# Mutating a minibinder against a Bacillota WD40 repeat domain-containing protein

The target was a WD40 repeat domain-containing protein from Bacillota.

Target sequence: MVEKNLIIDNIYISPYEKYAVLYANTFITIFDMEENKLFRVNMKYVSNTHITYDNQLLIGSTTGSNIFIYDLKEKNII

Starting minibinder: MEFISIRIRVPLSAPDPEKQRRVAERVYRMLGPFPIEVRRGAERERGKGEVREYIEVVIRAPVERIPASKRELLKELGLELSDEEEQ

Here is the predicted structure of the unmutated complex.
């Protein structure tokens, strides 16, 4: 019998509780708390993130020491 | 039979663990009325020597009992369900 397992091992809540970043293994999913929507960021091996105080940008790092910037309004990597 | 298990861990060391727990409950509310189990856990972080204590909120369900409308949310969370055969 096969069981598919998802572990979200951390939650980062952005300023004013606008977004929550759900950390799952090597990727993140963003919960838009105002609209009650989930969307997955198309980036693997994400190790850490921060969201700017104006809630416009997510700045993330990967386990390979790469940095990426995600536009939360446009929902794409810059 | 295929099962899914979703576990959301709220570290007790977080700045506001009650806030994180409320977020976990909101996510589960979107998935529907499955039984929720709350567990305590601890995990040693490599390289620090600290034990990371957490509360874990768990849903476990057979795939057959998950409505089709909820399966899209599971995909957004990163769960790939293997019983899609139209080809």
């Amino acid at each position: 019998m096969v069981e598919k397992n998802l572990i979200i091992d951390n939650i980062y809540i952005s300023p004013y509780e606008k977004y929550a970043v759900l950390y799952a293994n090597t990727f993140i999913t963003i919960f838009d708390m105002e609209e009650n929507k989930l969307f997955r960021v198309n980036m693997k091996y994400v190790s850490n993130t921060h969201i700017t105080y104006d809630n416009q940008l997510l700045i993330g790092s990967t386990t390979g020491s790469n940095i990426f910037i995600y536009d939360l309004k446009e929902k794409n990597i810059i | 039979m295929e099962f899914i298990s979703i576990r959301i861990r709220v570290p007790l060391s977080a700045p506001d663990p009650e806030k994180q727990r409320r977020v976990a409950e909101r996510v589960y509310r979107m998935l529907g009325p499955f039984p929720i189990e709350v567990r305590r856990g601890a995990e040693r972080e490599r390289g620090k020597g600290e034990v990371r204590e957490y509360i874990e909120v768990v849903i476990r369900a057979p795939v057959e009992r998950i409505p089709a409308s909820k399966r899209e949310l599971l995909k957004e969370l990163g769960l790939e369900l293997s019983d899609e055969e139209e080809q």

All structures and effects on binding described here were computed, and none was tested by experiment.

## Design 1: p.Met30Arg

Met30, in the binder's first helix, lay against target Phe31, Asn36, Lys37 and Leu38. With p.Met30Arg, predicted binding dropped, so the starting sequence remained the baseline. Arginine hydrogen-bonded to the backbone of target Asn36 but left the other three residues. A charged group was probably a poor substitute for nonpolar contact with this partly hydrophobic patch.

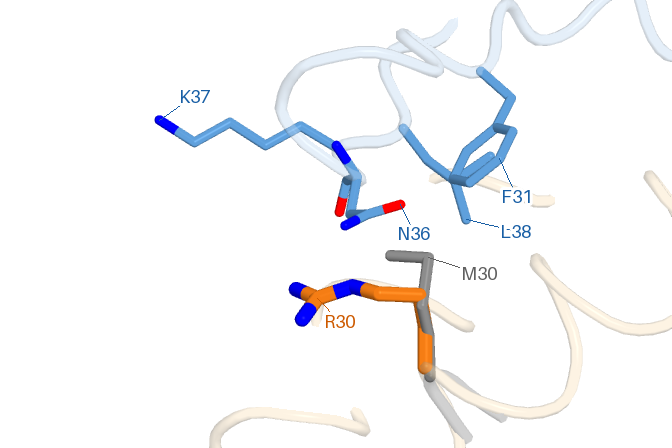
Close-up of p.Met30Arg with target Phe31, Asn36, Lys37 and Leu38, showing the old side chain in gray, the new in orange and target residues in blue. The close-ups each come from a single predicted structure, whose polar contacts are dashed; some don't hold up in repeat predictions, and the text doesn't count them.

## Design 2: p.Tyr28Leu

Binder Tyr28, in the same helix, made no lasting contact with the target. The predicted grip of the p.Tyr28Leu variant tightened greatly, and it became the baseline. Leucine made no lasting contact either, but binder Val27 reached target Leu22 and binder Ser5 hydrogen-bonded to target Asn5, while binder Met30 lost target Asn36. The smaller side chain may have let the helix settle differently, an indirect effect that the contacts could not establish.

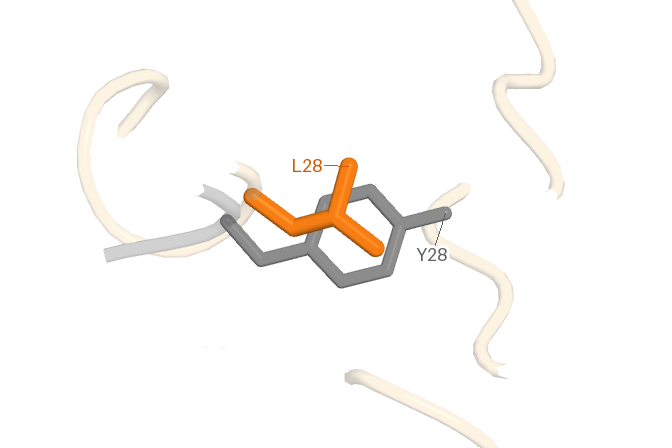
Close-up of p.Tyr28Leu, with no target residue near enough to draw.

## Design 3: p.Phe3Tyr and p.Ile59Ala

Phe3, in the binder's first strand, touched target Glu3 and formed backbone hydrogen bonds with target Val2 and Lys4. Binder Ile59, in the third strand, had no persistent target contact. The upshot was worse predicted binding, and both mutations were dropped. Tyrosine kept the contacts and added target Met1, so the interface offered no explanation. Shortening Ile59 may have loosened the binder's fold, but neither mutation was tested alone.

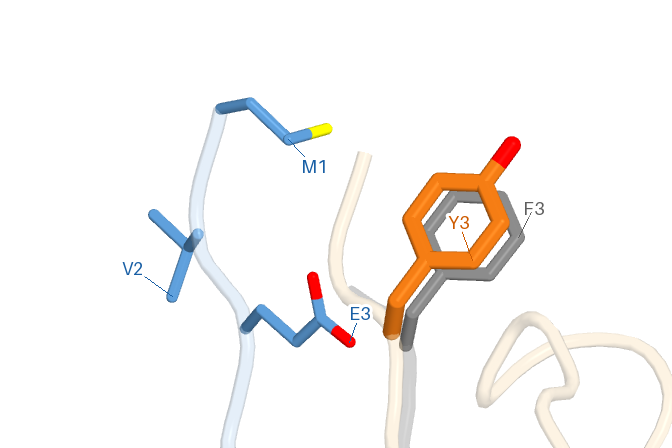
Close-up of p.Phe3Tyr with target Met1, Val2 and Glu3.

## Design 4: p.Arg7Ser

Binder Arg7 paired through its backbone with target Leu6 and Ile8 and rested against target Ile7. In the prediction, p.Arg7Ser left the complex about as stable, and the baseline stood. Serine lost Ile7 but preserved the pairing, suggesting that the main chain mattered most at this strand position.

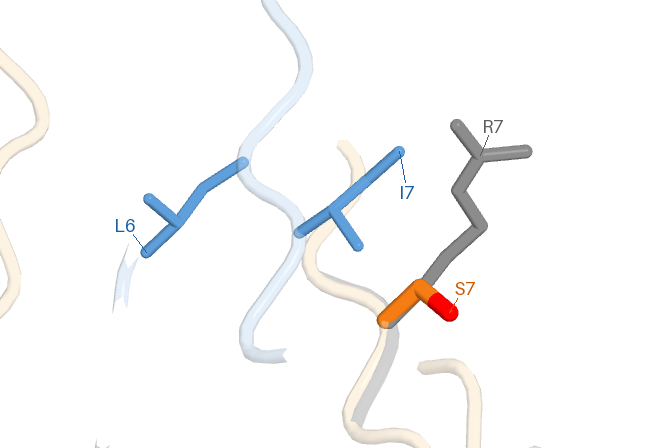
Close-up of p.Arg7Ser with target Leu6 and Ile7.

## Design 5: p.Glu2Asn and p.Gln20Lys

Glu2, in the binder's opening loop, formed a salt bridge with target Lys4. Gln20, in its first helix, touched target Ile11 and hydrogen-bonded to that residue's backbone. The double variant was predicted to bind better and became the baseline, carrying p.Tyr28Leu with it.

Asn2 gave up the salt bridge and only grazed target Val2. Lys20 kept both Ile11 interactions and added target Ile13, while binder Val27 gained target Leu38. Lysine's long carbon chain may have covered the isoleucines while its amine served the backbone, although the gain could not be assigned to either mutation.

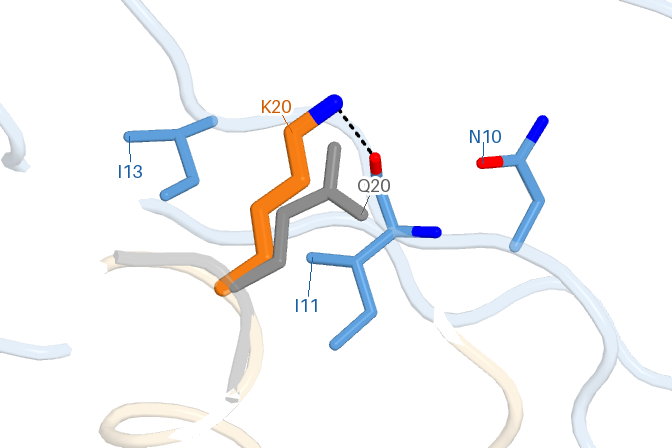
Close-up of p.Gln20Lys with target Asn10, Ile11 and Ile13.

## Design 6: p.Leu79Ile

Leu79, in a loop after the binder's second helix, touched target Lys4 and Leu6. The binder bearing p.Leu79Ile was expected to stick about as well as the baseline and was not kept. Isoleucine retained only Leu6, so that hydrophobic contact was apparently sufficient.

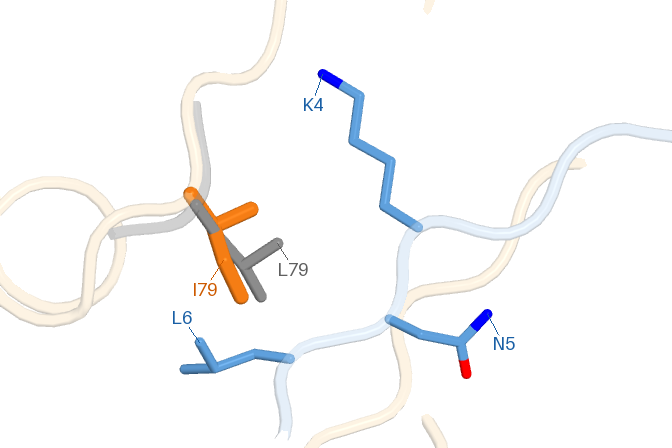
Close-up of p.Leu79Ile with target Lys4, Asn5 and Leu6.

## Design 7: p.Lys75Arg

Lys75, in the binder's second helix, only brushed target Arg40. Given p.Lys75Arg, predicted binding stayed level, and the baseline held. Arginine was equally peripheral, so exchanging one positive side chain for another probably changed little.

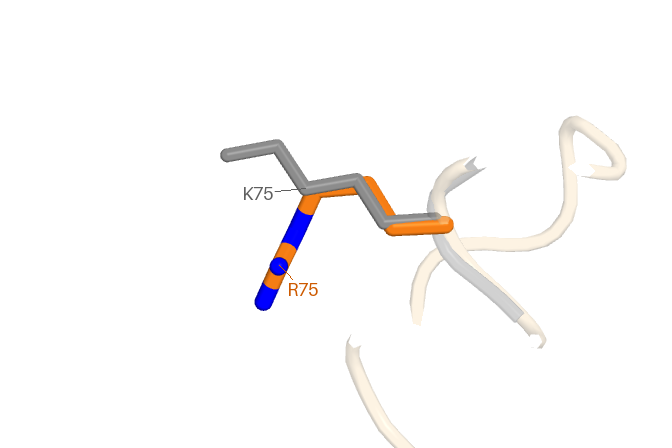
Close-up of p.Lys75Arg, with no target residue near enough to draw.

## Design 8: p.Glu76Phe

Binder Glu76, next along that helix, lay against target Leu38 and Phe39. Its backbone hydrogen-bonded to target Thr29, and its side chain to the backbone of target Arg40. The modeled grip of the p.Glu76Phe variant loosened, and it was set aside. Phenylalanine kept everything except the Arg40 bond, while binder Lys75 gained a backbone bond to Arg40. A bulky nonpolar ring may have fitted poorly beside the target's polar backbone.

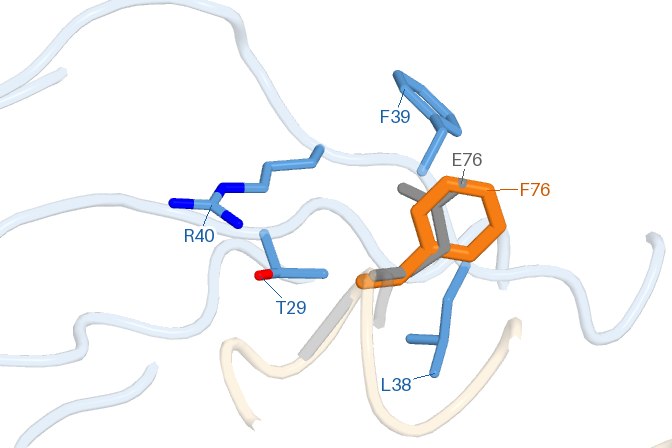
Close-up of p.Glu76Phe with target Thr29, Leu38, Phe39 and Arg40.

## Design 9: p.Lys75Asn and p.Glu76Asp

Binder Lys75 sat at the fringe of target Arg40, and Glu76 engaged target Thr29, Leu38, Phe39 and Arg40. Changing both came down to about the same predicted binding, leaving the baseline in place. Asn75 stayed marginal, and the shorter Asp76 kept only Thr29 and Leu38. The side-chain bond to Arg40 therefore looked dispensable.

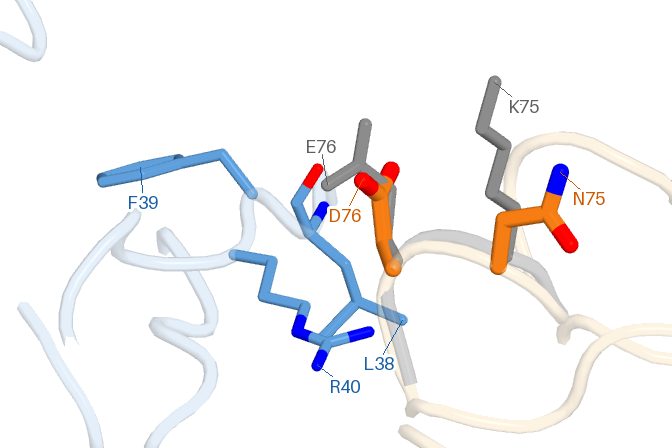
Close-up of p.Glu76Asp and p.Lys75Asn with target Leu38, Phe39 and Arg40.

## Design 10: p.Lys20Arg and p.Glu76Gln

Binder Lys20 covered target Ile11 and Ile13 and bonded to the Ile11 backbone, while Glu76 met target Thr29 and Leu38 through Arg40. The pair left the computed stability of the complex essentially unchanged and was not adopted. Both replacements reproduced their predecessors' contacts. Elsewhere, target Ile11 exchanged binder Ile8 for Val23, and binder Pro11 reached target Asn10. Similar length and hydrogen-bonding ability likely made these mutations tolerable.

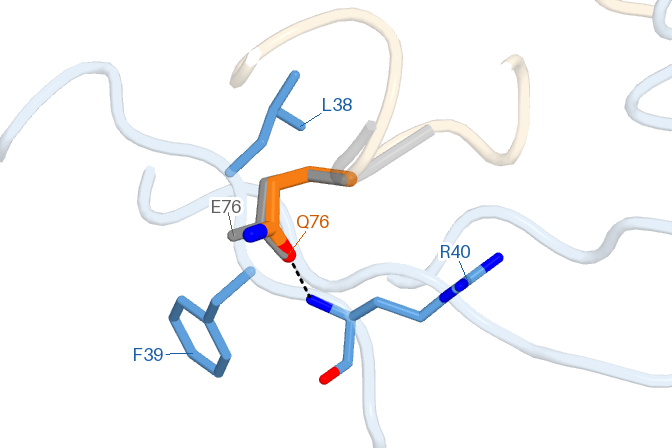
Close-up of p.Glu76Gln with target Leu38, Phe39 and Arg40.

## Design 11: p.Ile6Met and p.Val23Trp

Ile6, in the binder's first strand, touched target Leu6, and Val23, in its first helix, touched target Phe31 and Met33. This variant was predicted to bind far worse and was discarded.

Met6 added target Ile8. Trp23 kept target Met33 but traded Phe31 for Ile13 and Glu17. Binder Lys19 lost its packing against those last two residues, and Lys20 lost Ile13. The large indole plausibly crowded out its neighbors, though p.Ile6Met may have contributed.

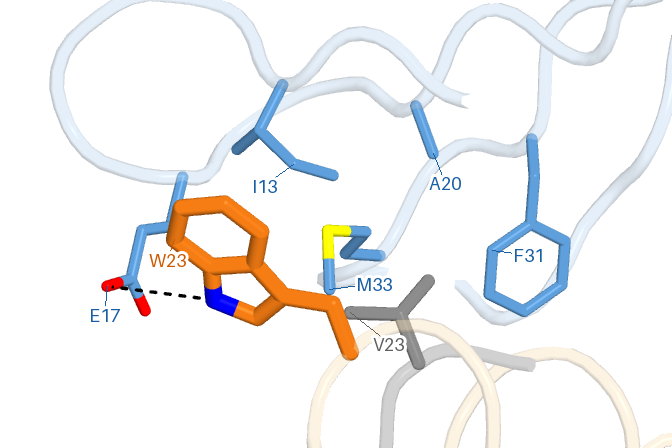
Close-up of p.Val23Trp with target Ile13, Glu17, Ala20, Phe31 and Met33.

## Design 12: p.Leu73Met

Leu73, in the binder's second helix, rested on target Leu38. The binder bearing p.Leu73Met was predicted to hold on as well as the baseline, which stayed. Methionine preserved the contact, and binder Met30 and Leu77 picked up target Asn36 and Thr29, respectively. Either medium-sized hydrophobic side chain seemed adequate.

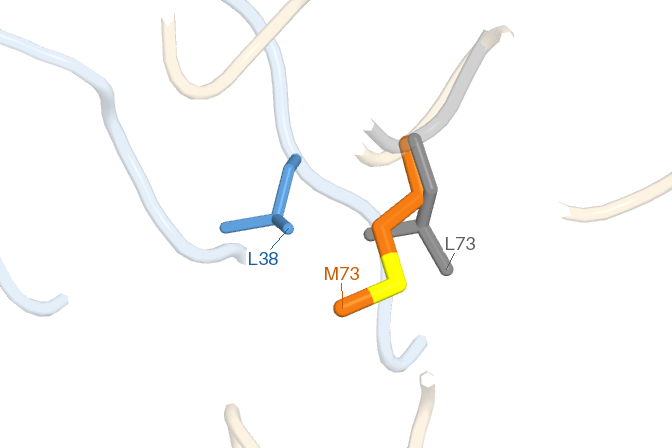
Close-up of p.Leu73Met with target Leu38.

## Design 13: p.Glu76Leu and p.Leu77Val

Binder Glu76 bonded to target Thr29 and Arg40 and touched Leu38 and Phe39, while binder Leu77 also leaned on Leu38. With both mutations, predicted binding fell, and neither was retained. Leu76 kept the packing and the Thr29 bond but now bonded to Arg40 through its own backbone. Val77 left target Leu38 for Leu6. The cause could have been reduced cover of Leu38, another sizable nonpolar residue at position 76, or both.

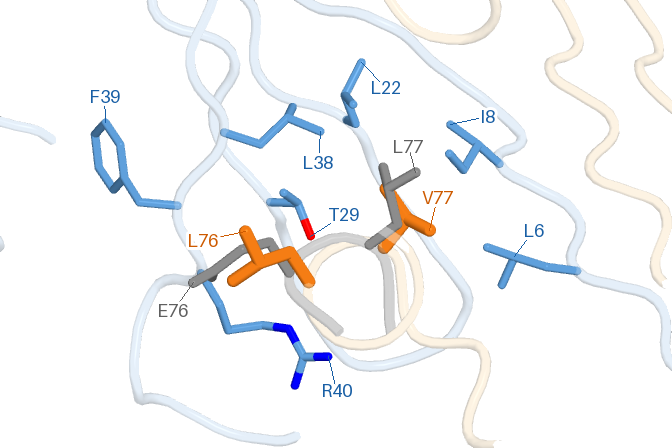
Close-up of p.Glu76Leu and p.Leu77Val with target Leu6, Ile8, Leu22, Thr29, Leu38, Phe39 and Arg40.

## Design 14: p.Ile8Phe and p.Glu76Ala

Ile8, in the binder's first strand, touched target Ile8 and Ile11, and binder Glu76 spanned target Thr29 and Leu38 through Arg40. The variant's predicted grip neither tightened nor loosened appreciably, so the baseline continued. Phe8 added target Leu22, Ala76 lost only the Arg40 bond, and binder Lys20 slipped off target Ile13. Both sites may have been tolerant, or a gain may have offset a loss.

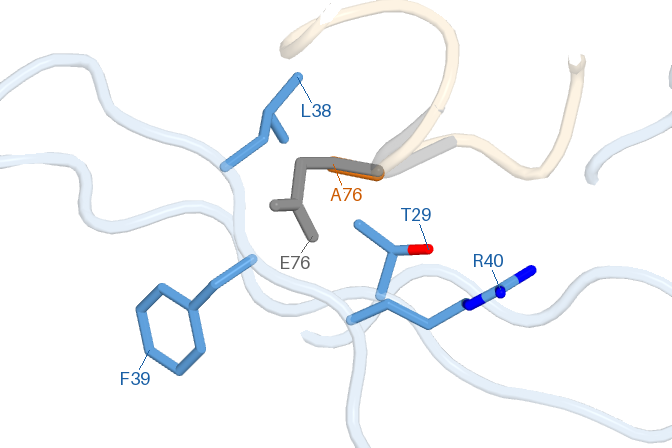
Close-up of p.Glu76Ala with target Thr29, Leu38, Phe39 and Arg40.

## Design 15: p.Ile4Asn

Ile4, in the binder's first strand, only skimmed target Glu3 and Lys4. The verdict on p.Ile4Asn was much weaker predicted binding, and it was rejected. Asparagine still grazed Lys4, and binder Phe3 lost target Met1, changes that seemed too small to explain the result. Isoleucine favors strands and may have supported the binder's core, so a polar replacement could have unsettled the strand that paired with the target.

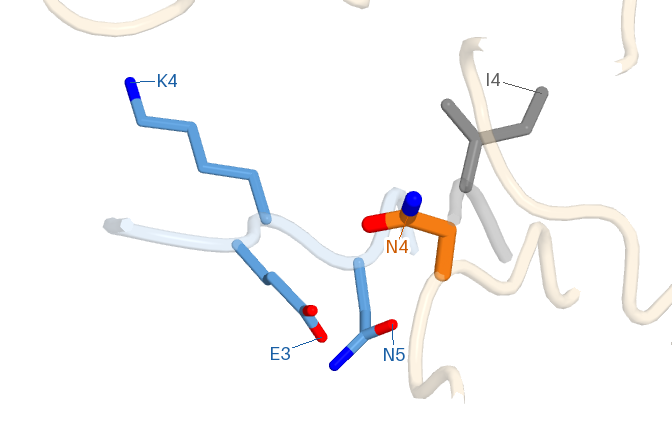
Close-up of p.Ile4Asn with target Glu3, Lys4 and Asn5.

## Design 16: p.Glu76Asp and p.Leu81Ile

Binder Glu76 contacted target Thr29, Leu38, Phe39 and Arg40, whereas Leu81, in the binder's closing loop, made glancing contact with target Lys4. Together the mutations left the modeled complex about as stable and were not carried forward. Asp76 again lost Phe39 and Arg40. Ile81 had no stable target contact, while binder Glu85 packed against target Lys4. The lost interactions appeared to be minor ones.

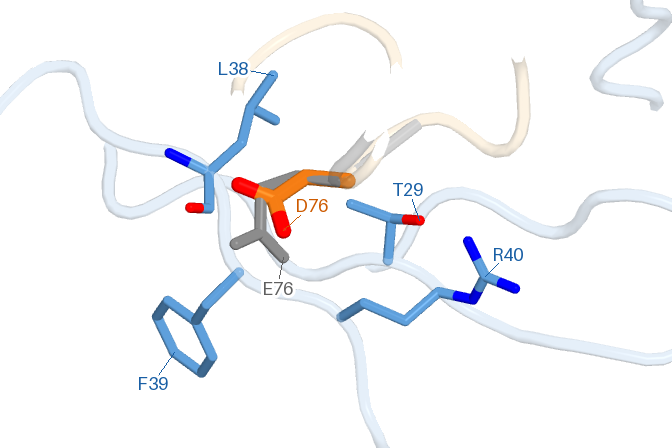
Close-up of p.Glu76Asp with target Thr29, Leu38, Phe39 and Arg40.

## Design 17: p.Glu76Asp

Here binder Glu76, which touched target Thr29 and Leu38 through Arg40, was shortened on its own. The p.Glu76Asp variant was predicted to bind about as well, and the baseline was unchanged. Aspartate once more kept just Thr29 and Leu38. With no second mutation to compensate, this suggested that the Phe39 contact and Arg40 bond were optional.

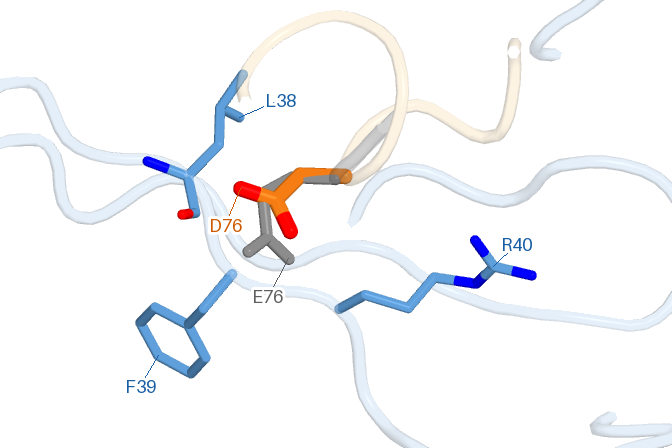
Close-up of p.Glu76Asp with target Leu38, Phe39 and Arg40.

## Design 18: p.Val23Ile

Binder Val23 nestled against target Phe31 and Met33. The binder bearing p.Val23Ile was expected to stick about as well as the baseline and did not replace it. Isoleucine kept both contacts and added target Ile13. The site apparently had room for one more carbon without rewarding it.

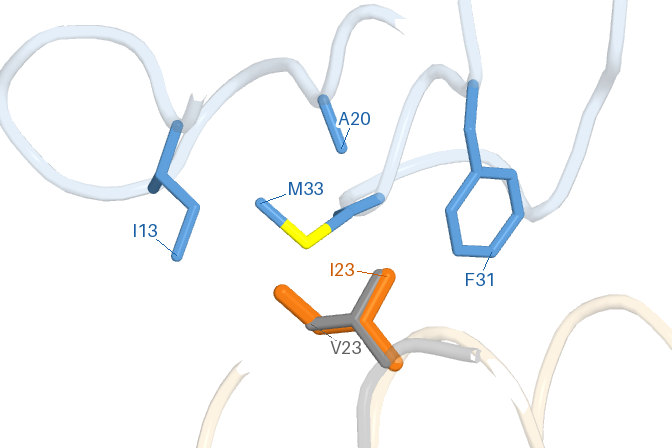
Close-up of p.Val23Ile with target Ile13, Ala20, Phe31 and Met33.

## Design 19: p.Met1Glu and p.Met30Ala

Binder Met1 lightly contacted target Met1 and Val2, and binder Met30 now rested only on target Phe31. Given these mutations, predicted binding dropped, and the baseline remained. Glu1 stayed marginal and Ala30 still touched Phe31. However, binder Val23 shifted from target Phe31 to Ile13, and Lys20 lost its packing against target Ile11 and Ile13. Removing methionine's bulk may have reseated the helix, though p.Met1Glu could not be excluded.

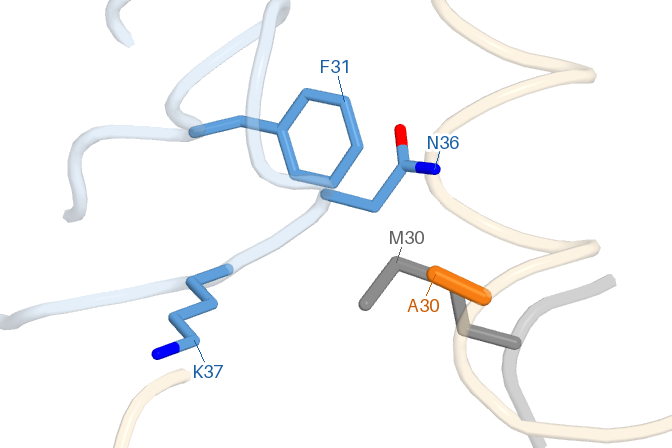
Close-up of p.Met30Ala with target Phe31, Asn36 and Lys37.

## What the target wants from a binder

The best overall was design 5, combining p.Glu2Asn, p.Gln20Lys and p.Tyr28Leu. It had a confidently modeled interface and was predicted to bind far better than the starting minibinder.

Final sequence: MNFISIRIRVPLSAPDPEKKRRVAERVLRMLGPFPIEVRRGAERERGKGEVREYIEVVIRAPVERIPASKRELLKELGLELSDEEEQ

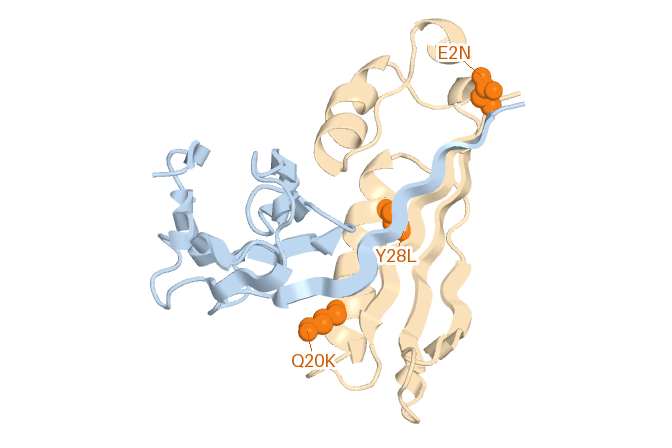
The final complex, with the target in pale blue, the binder in pale orange and side chains that differ from the start as orange spheres.

The predictions favored a binder strand that paired, through positions 3, 5, 7 and 9, with the backbone of target Val2, Lys4, Leu6 and Ile8. Hydrophobic side chains at binder positions 6 and 8 covered target Leu6, Ile8 and Ile11, while position 7 accepted serine.

Along the first helix, the favored design placed lysine at 20 against target Ile11 and Ile13, and compact nonpolar residues at 23 and 27, with methionine at 30, around target Phe31. Binder Lys19 formed a salt bridge with target Glu17, and binder Arg26 hydrogen-bonded to target Met33 and Asn36, though neither was varied. In the second helix, leucine or methionine at 73 and leucine at 77 covered target Leu38, and polar or small residues suited 76.

The predictions argued against arginine at 30 and phenylalanine at 76 and, less certainly because they came in pairs, against tryptophan at 23, alanine at 30 or 59, leucine at 76 and valine at 77. They also favored leucine over tyrosine at 28 and isoleucine over asparagine at 4, two large effects at positions with little or no direct contact with the target.